The target is a NUDIX hydrolase from Streptomyces.

Target sequence: MDDDARRAWSRTVAYFRCLDEHATHRHHFRHTDEDGNHWYFEAVPDRDELVVIKQPEVTGSGRLLRYSWQHLEDAHGFLTDQPIDPAEDPVETVTAEEFGRVWAG

Starting nanobody, numbered sequentially along the chain: DVQLVESGGGLVQAGGSLRLSCAASGFTFLLLTMYWGRQAPGKGREWVSDIVGNNIQKYYASSVKGRFTISRDNAKNTLYLQMNNLKPEDTALYYCVKATPTDDGYGISVWGQGTQVTVSS

Predicted structure:
């Protein structure tokens, strides 16, 4: 990875890490897709957007995939950079407890 | 795999404007660690601009600051570079890059083919 790519990557990690470390209010959502994959999101406000900072996915086969500033992407997926819009997106609110159980595995 | 396709280049007179696009496609959405670079004839590659978050944190090389604007359209999975007040020294092949981490903590860069911008005096 060249210096410019490393810089872009480091800035991205720092942005999400800062949101995670300084969040005062956290929202939790779930989406189940047509293939039976369960997507969960922990989102925090940044200005007028809800930014996803943690994203566990439980695949139809039961595999747990976790994305956050500590693990932005891999061969199976990535932490979304699209904000959650509860009015437009096909998501439902879940409790922090439910989210925490999924995140922990 | 990520595929990056740049467009919007061309021949333009000094003082003119162009808007470059980088369409990202493949099996995942990979806008997270992307940036614009350029390479002038006979010169090394130069970082131009990167963006973090949803059009929130934008960074520019000093040579283009105030004239170029980076942006993203997440719905179209596309990165943009608006170039205003173009100068002959902006003549270059412009490309977008995705930095992807690997298992050992070092990433690889995925490069687009580039789009040529030529600024005549």
């Amino acid at each position: 990875m060249d210096d410019d790519a490393r810089r872009a990557w480091s800035r991205t990690v720092a942005y999400f890490r800062c949101l995670d470390e300084h969040a005062t209010h956290r929202h939790h959502f779930r989406h189940t897709d047509e293939d039976g994959n369960h997507w969960y999101f922990e989102a925090v406000p940044d200005r007028d957007e809800l930014v996803v900072i943690k994203q566990p996915e439980v695949t139809g086969s039961g595999r747990l995939l976790r994305y956050s500033w500590q693990h932005l992407e891999d061969a199976h997926g990535f932490l979304t950079d699209q904000p959650i819009d509860p009015a437009e997106d096909p998501v439902e609110t879940v409790t922090a407890e439910e989210f925490g159980r999924v995140w922990a595995g | 795999d990520v595929q990056l396709v740049e467009s919007g280049g061309g021949l333009v007179q000094a003082g003119g404007s162009l808007r470059l696009s980088c369409a990202a496609s493949g099996f995942t959405f990979l806008l997270l660690t992307m940036y614009w670079g350029r390479q002038a004839p006979g010169k090394g590659r130069e970082w131009v601009s990167d963006i973090v978050g949803n059009n929130i944190q934008k960074y520019y090389a000093s040579s283009v600051k105030g004239r170029f604007t980076i942006s993203r359209d997440n719905a179209k999975n596309t990165l943009y570079l608006q170039m205003n007040n173009l100068k002959p020294e902006d003549t270059a092949l412009y490309y977008c890059v995705k930095a992807t981490p690997t298992d050992d903590g070092y990433g690889i860069s995925v490069w687009g083919q580039g789009t040529q911008v030529t600024v005549s005096s």

All structures and binding outcomes here are computed predictions, not measurements.

## Variant 1: Thr33 and Ile56

Two binder mutations enter together, Thr33 to Ala in CDR1 and Ile56 to Arg in CDR2. In the starting design, our initial baseline, Thr33 rests on the target's helical Trp9 and Thr12, and Ile56 on its Arg47. Introducing the pair is predicted to raise binding, and both are carried forward.

Ala33 sits against target Ala8 and Trp9. Arg56 reaches target Tyr15 and forms salt bridges with Asp46, Asp48 and Glu49, despite the like charge of nearby Arg47. Either a better fit against the helix or the charge pairing could contribute; this variant cannot separate them.

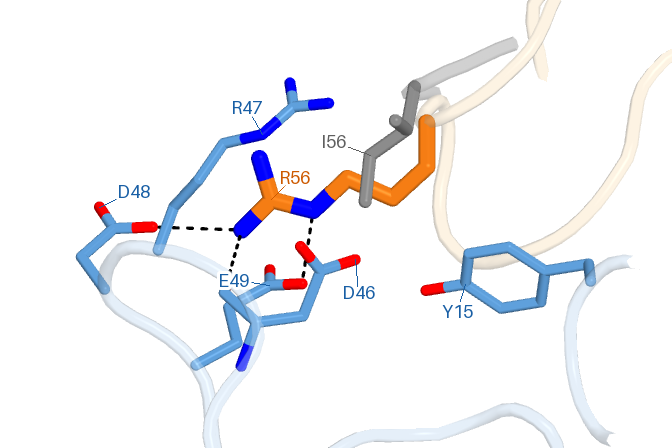
Ile56 to Arg, with the old side chain gray, the new one orange, and target Tyr15 and Asp46 through Glu49 blue. The close-ups each come from a single predicted structure, whose polar contacts are dashed; the text counts only contacts that most of the models share.

## Variant 2: Lys98

Lys98 to Tyr replaces a CDR3 residue that forms a salt bridge with target Glu73. Grafting it onto the baseline greatly loosens the predicted grip. The binder can no longer be placed reliably, so any explanation is tentative, but the ring may be too bulky here.

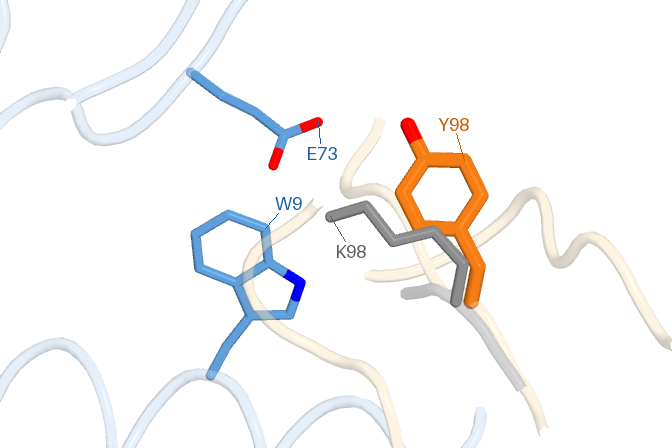
Lys98 to Tyr, laid onto the baseline pose, beside target Trp9 and Glu73.

## Variant 3: Leu32 and Pro101

Leu32 to Phe in CDR1 accompanies Pro101 to Phe in CDR3. Leu32 touches target Asp81, while Pro101 lies against target Trp9 and Glu73. This variant's affinity is estimated to be far lower than the baseline's. No dependable binding mode emerges. The larger rings may crowd the interface, although neither can be blamed individually.

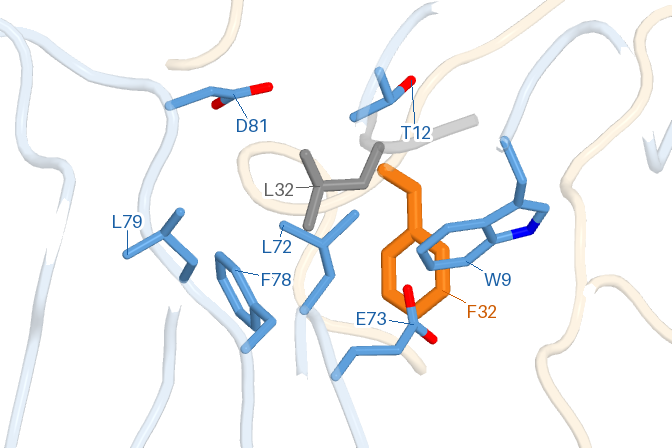
Leu32 to Phe, laid onto the baseline pose, near target Trp9, Thr12, Leu79 and Asp81.

## Variant 4: Tyr106

Tyr106 to Asp removes a CDR3 ring that leans on target Trp9. In this variant, the modelled bond with the target is stronger, and it becomes the baseline.

Asp106 forms a salt bridge with target Arg6. Target Asp2 also gains hydrogen bonds from binder Ser109 and contact with binder Trp111. The charge pair plausibly helps seat this side of the nanobody against the target's N-terminal end.

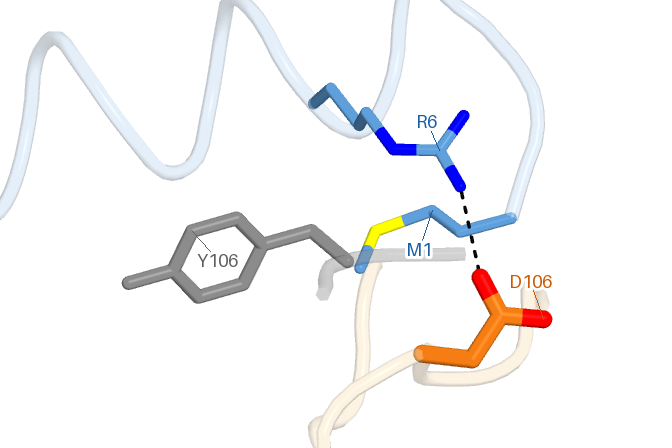
Tyr106 to Asp near target Met1 and Arg6, with the old binder laid onto the new pose.

## Variant 5: Ile108

Ile108 to Trp enlarges a CDR3 residue that only grazes target Met1. Introducing it is expected to leave binding essentially intact, and the baseline stands. Tryptophan makes the same glancing contact, so its extra surface apparently goes unused. Binder Ser109 loses its hydrogen bond to the target Asp2 backbone without evident cost.

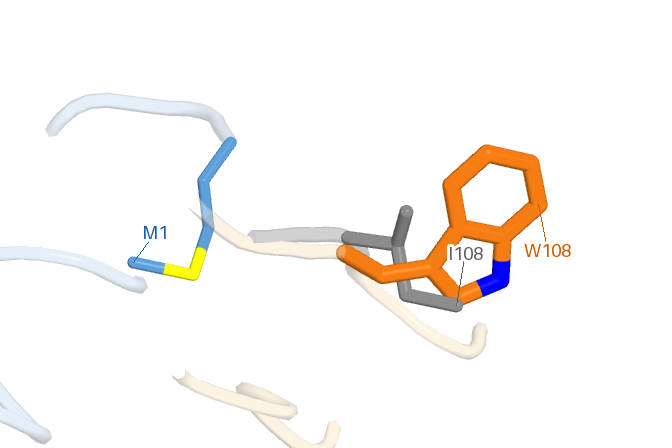
Ile108 to Trp beside target Met1.

## Variant 6: Thr28

Thr28 to Arg alters a CDR1 residue that brushes target Phe78. Grafting it onto the baseline leaves the predicted grip about the same, and it is not kept. Arginine skims target Glu73, Asp74, Ala75 and Phe78 without forming a salt bridge. Merely bringing a positive charge near acidic residues seems insufficient.

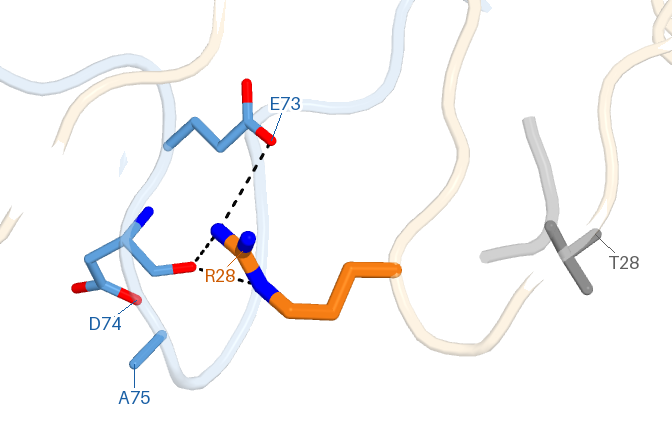
Thr28 to Arg near target Glu73, Asp74 and Ala75, with the old binder laid onto the new pose.

## Variant 7: Asn54

Asn54 to Tyr changes a CDR2 residue that hydrogen-bonds to target Glu49 and touches target Pro83. Affinity is estimated to be close to that of the baseline, which is retained. Tyrosine keeps the Pro83 contact but loses the hydrogen bond, and binder Arg56 leaves target Tyr15. Either these interactions matter little or the ring compensates.

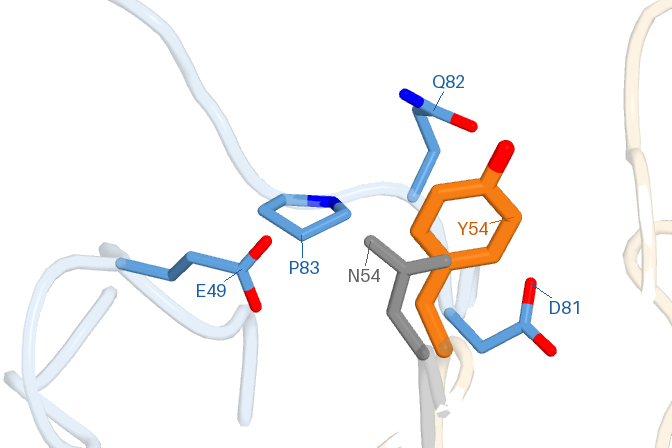
Asn54 to Tyr among target Glu49, Asp81, Gln82 and Pro83.

## Variant 8: Tyr35

Tyr35 to Leu replaces a CDR1 residue that hydrogen-bonds to target Asp2 and lies against target Asp4 and Ala5. The computed bond with the target is much weaker than in the baseline.

Leucine still touches Asp4 and Ala5 but has no hydroxyl for Asp2. Among other shifts, binder Ser109 releases the Asp2 backbone and binder Pro101 leaves target Glu73. Tyrosine's combination of reach and hydrogen bonding probably anchors this region.

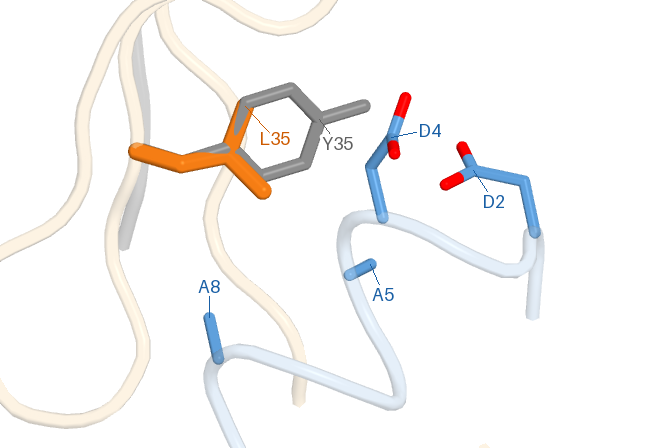
Tyr35 to Leu beside target Asp2, Asp4, Ala5 and Ala8.

## Variant 9: Val97 and Lys98

Val97 to Arg and Lys98 to Asp alter neighbours in CDR3. Val97 scarcely reaches target Asp2, while Lys98 pairs with target Glu73. Introducing both is predicted to lower binding sharply. The resulting arrangement is too uncertain to read. Asp98 might repel Glu73, or Arg97 might not fit, but their effects cannot be separated.

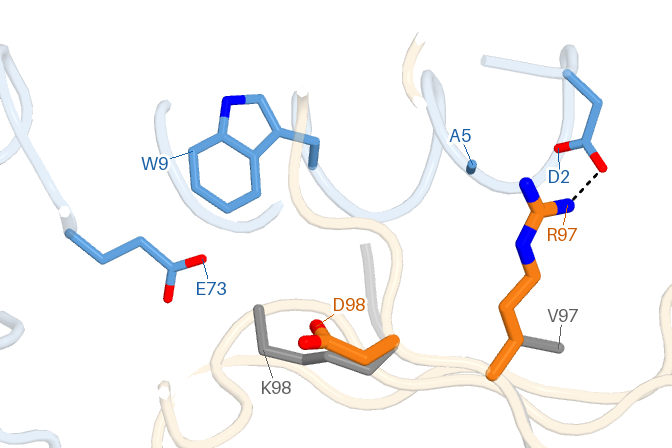
Val97 to Arg and Lys98 to Asp, with target Asp2, Ala5, Trp9 and Glu73.

## Variant 10: Arg56

Arg56 to Val shortens the CDR2 side chain that contacts target Tyr15 and Arg47 and forms salt bridges with target Asp48 and Glu49. Grafting it onto the baseline leaves the modelled grip nearly unchanged, and Arg56 stays.

Valine touches only Arg47, while binder Asp50 gains packing against target Arg11. The Arg56 salt bridges thus look dispensable, which suggests, without proving, that Ala33 supplies the gain in variant 1.

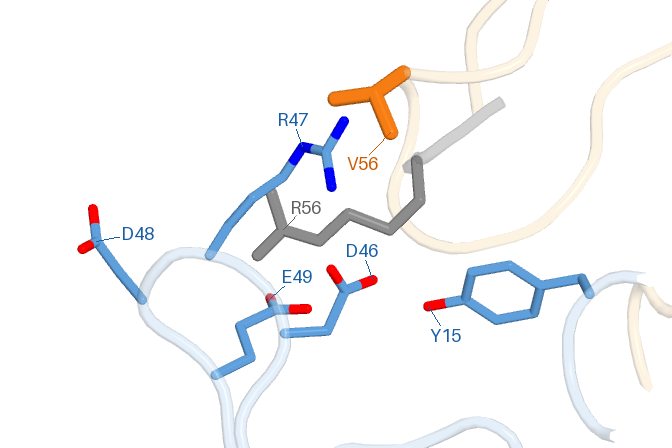
Arg56 to Val near target Tyr15 and Asp46 through Glu49.

## Variant 11: Lys98

Lys98 to Ala removes the CDR3 charge that pairs with target Glu73. Estimated affinity is close to that of the baseline, so lysine remains.

Alanine makes no lasting target contact, but binder Thr100 now hydrogen-bonds to Glu73, and CDR2 contacts rearrange. The salt bridge appears replaceable, so the loss in variant 2 more likely reflects the added ring than the missing charge.

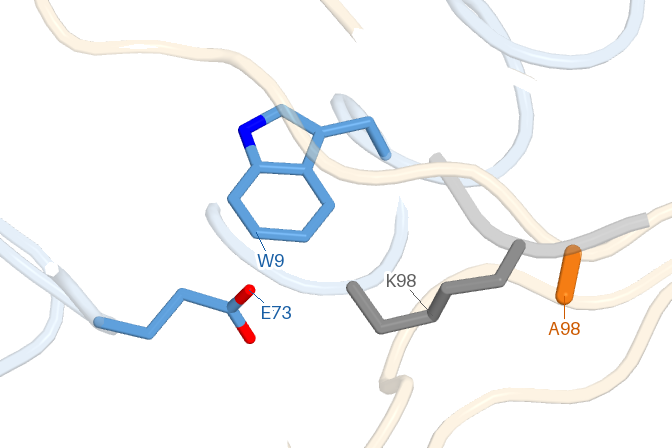
Lys98 to Ala beside target Trp9 and Glu73.

## Variant 12: Ser109

Ser109 to Lys lengthens a CDR3 residue that hydrogen-bonds to the side chain and backbone of target Asp2. In this variant, the predicted bond with the target is far weaker than in the baseline.

Lysine forms a salt bridge with Asp2 and touches target Ala5, but binder Tyr35 loses its hydrogen bond to Asp2 and binder Trp111 its contact there. The long side chain probably disrupts a network worth more than the new charge pair.

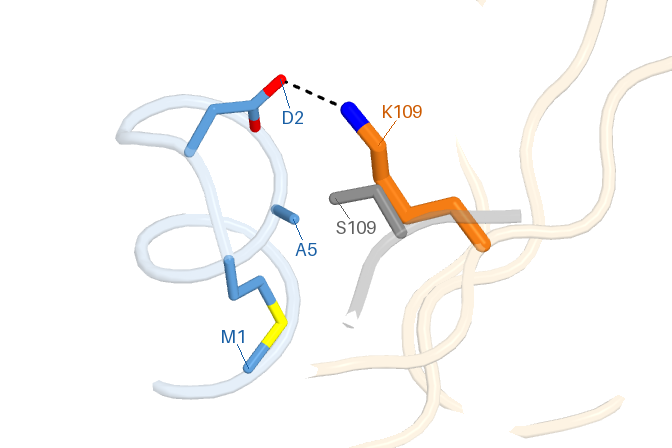
Ser109 to Lys beside target Met1, Asp2 and Ala5.

## Variant 13: Leu32

Leu32 to Val trims a CDR1 residue that, in the current baseline, contacts target Phe16 and Asp81. Introducing it is expected to lower binding substantially. Valine touches target Thr12 instead, while in CDR2 Asn54 loses its hydrogen bond to target Glu49 and Arg56 leaves target Tyr15. Leucine's length and shape seem necessary to fill this site.

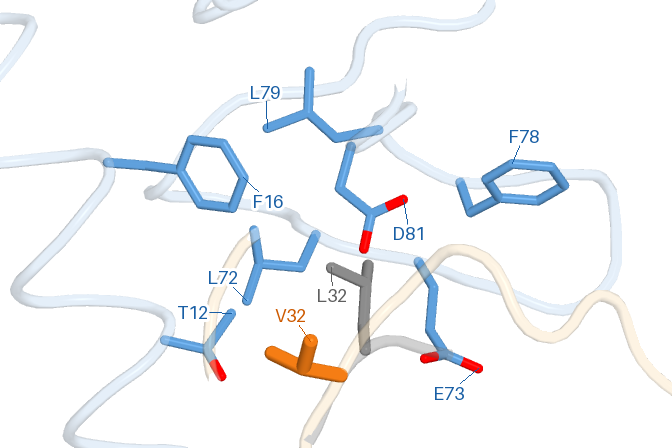
Leu32 to Val among target Thr12, Phe16, Leu79 and Asp81.

## Variant 14: Phe27 and Ala33

Phe27 to Pro and Ala33 to Arg both fall in CDR1. Phe27 lightly touches target Ala75, and Ala33 sits against target Trp9. Grafting the pair onto the baseline severely loosens its computed grip. No trustworthy complex results. Arginine may be too large beside the helix, or proline may distort the loop; either could suffice.

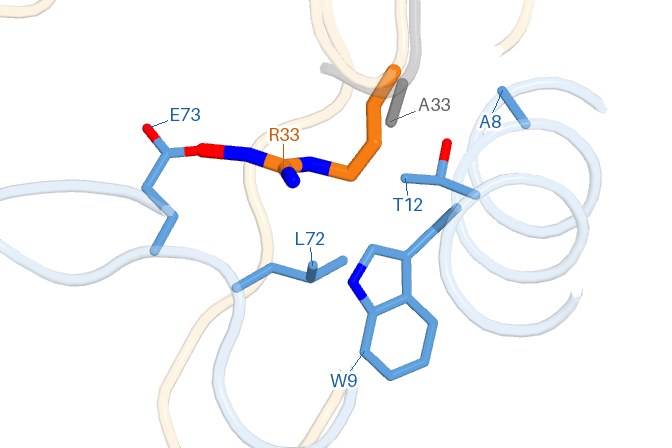
Ala33 to Arg near target Ala8, Trp9, Thr12, Leu72 and Glu73.

## Variant 15: Leu31

Leu31 to Met changes a CDR1 residue in marginal contact with target Asp81. This variant's affinity is estimated to be near the baseline's, and it is not adopted. Methionine finds no consistent partner, suggesting that this position contributes little to the interface.

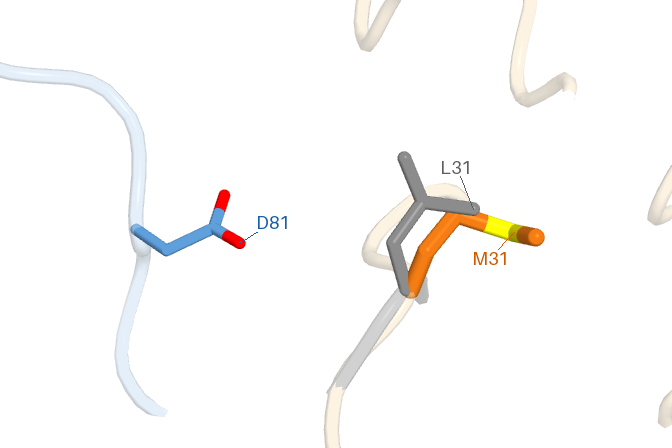
Leu31 to Met near target Asp81.

## Variant 16: Leu30

Leu30 to Ser puts a small polar residue in CDR1 where leucine rests on target Phe78. The modelled bond with the target is much stronger than in the baseline, and the mutation is kept.

Serine preserves the Phe78 contact and adds a hydrogen bond to target Glu73. A compact hydroxyl-bearing side chain probably suits this loop because it can satisfy the carboxylate while fitting beside the ring.

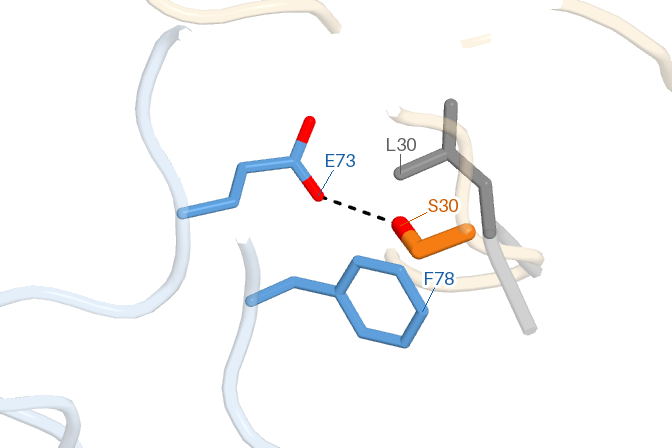
Leu30 to Ser beside target Glu73 and Phe78.

## What the target wants

The best design overall is variant 16, which combines Leu30 to Ser, Thr33 to Ala, Ile56 to Arg and Tyr106 to Asp. It is predicted to bind far better than the start, through a confidently modelled interface.

Final sequence: DVQLVESGGGLVQAGGSLRLSCAASGFTFSLLAMYWGRQAPGKGREWVSDIVGNNRQKYYASSVKGRFTISRDNAKNTLYLQMNNLKPEDTALYYCVKATPTDDGDGISVWGQGTQVTVSS

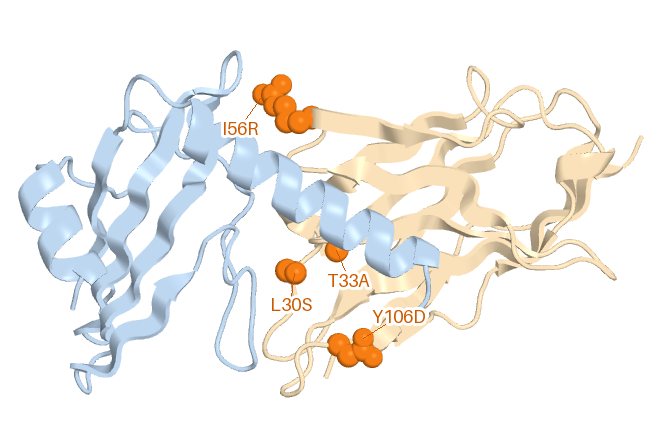
The final complex, with the target pale blue, the binder pale orange and side chains that differ from the start as orange spheres.

The predictions favor a binder that holds the target's N-terminal region together with its loop from Glu73 to Pro83. Around target Asp2, they favor tyrosine at binder position 35 and a small hydrogen-bonding residue at 109, supported by Trp111, with an acid at 106 facing target Arg6. Position 32 appears to need leucine's reach toward target Phe16 and Asp81, and position 30 suits serine beside target Glu73. A small residue at 33 probably fits best against target Trp9, though it is never tested alone. Binder Asp50 and Arg72 form salt bridges with target Arg11 and Asp81 respectively, but their importance is untested.

Binder positions 28, 31, 54, 56 and 108 tolerate the single mutations tried, and 98 accepts alanine. The predictions disfavor a bulky ring at 98, valine at 32, leucine at 35 and a long side chain at 109, even one that gains a salt bridge.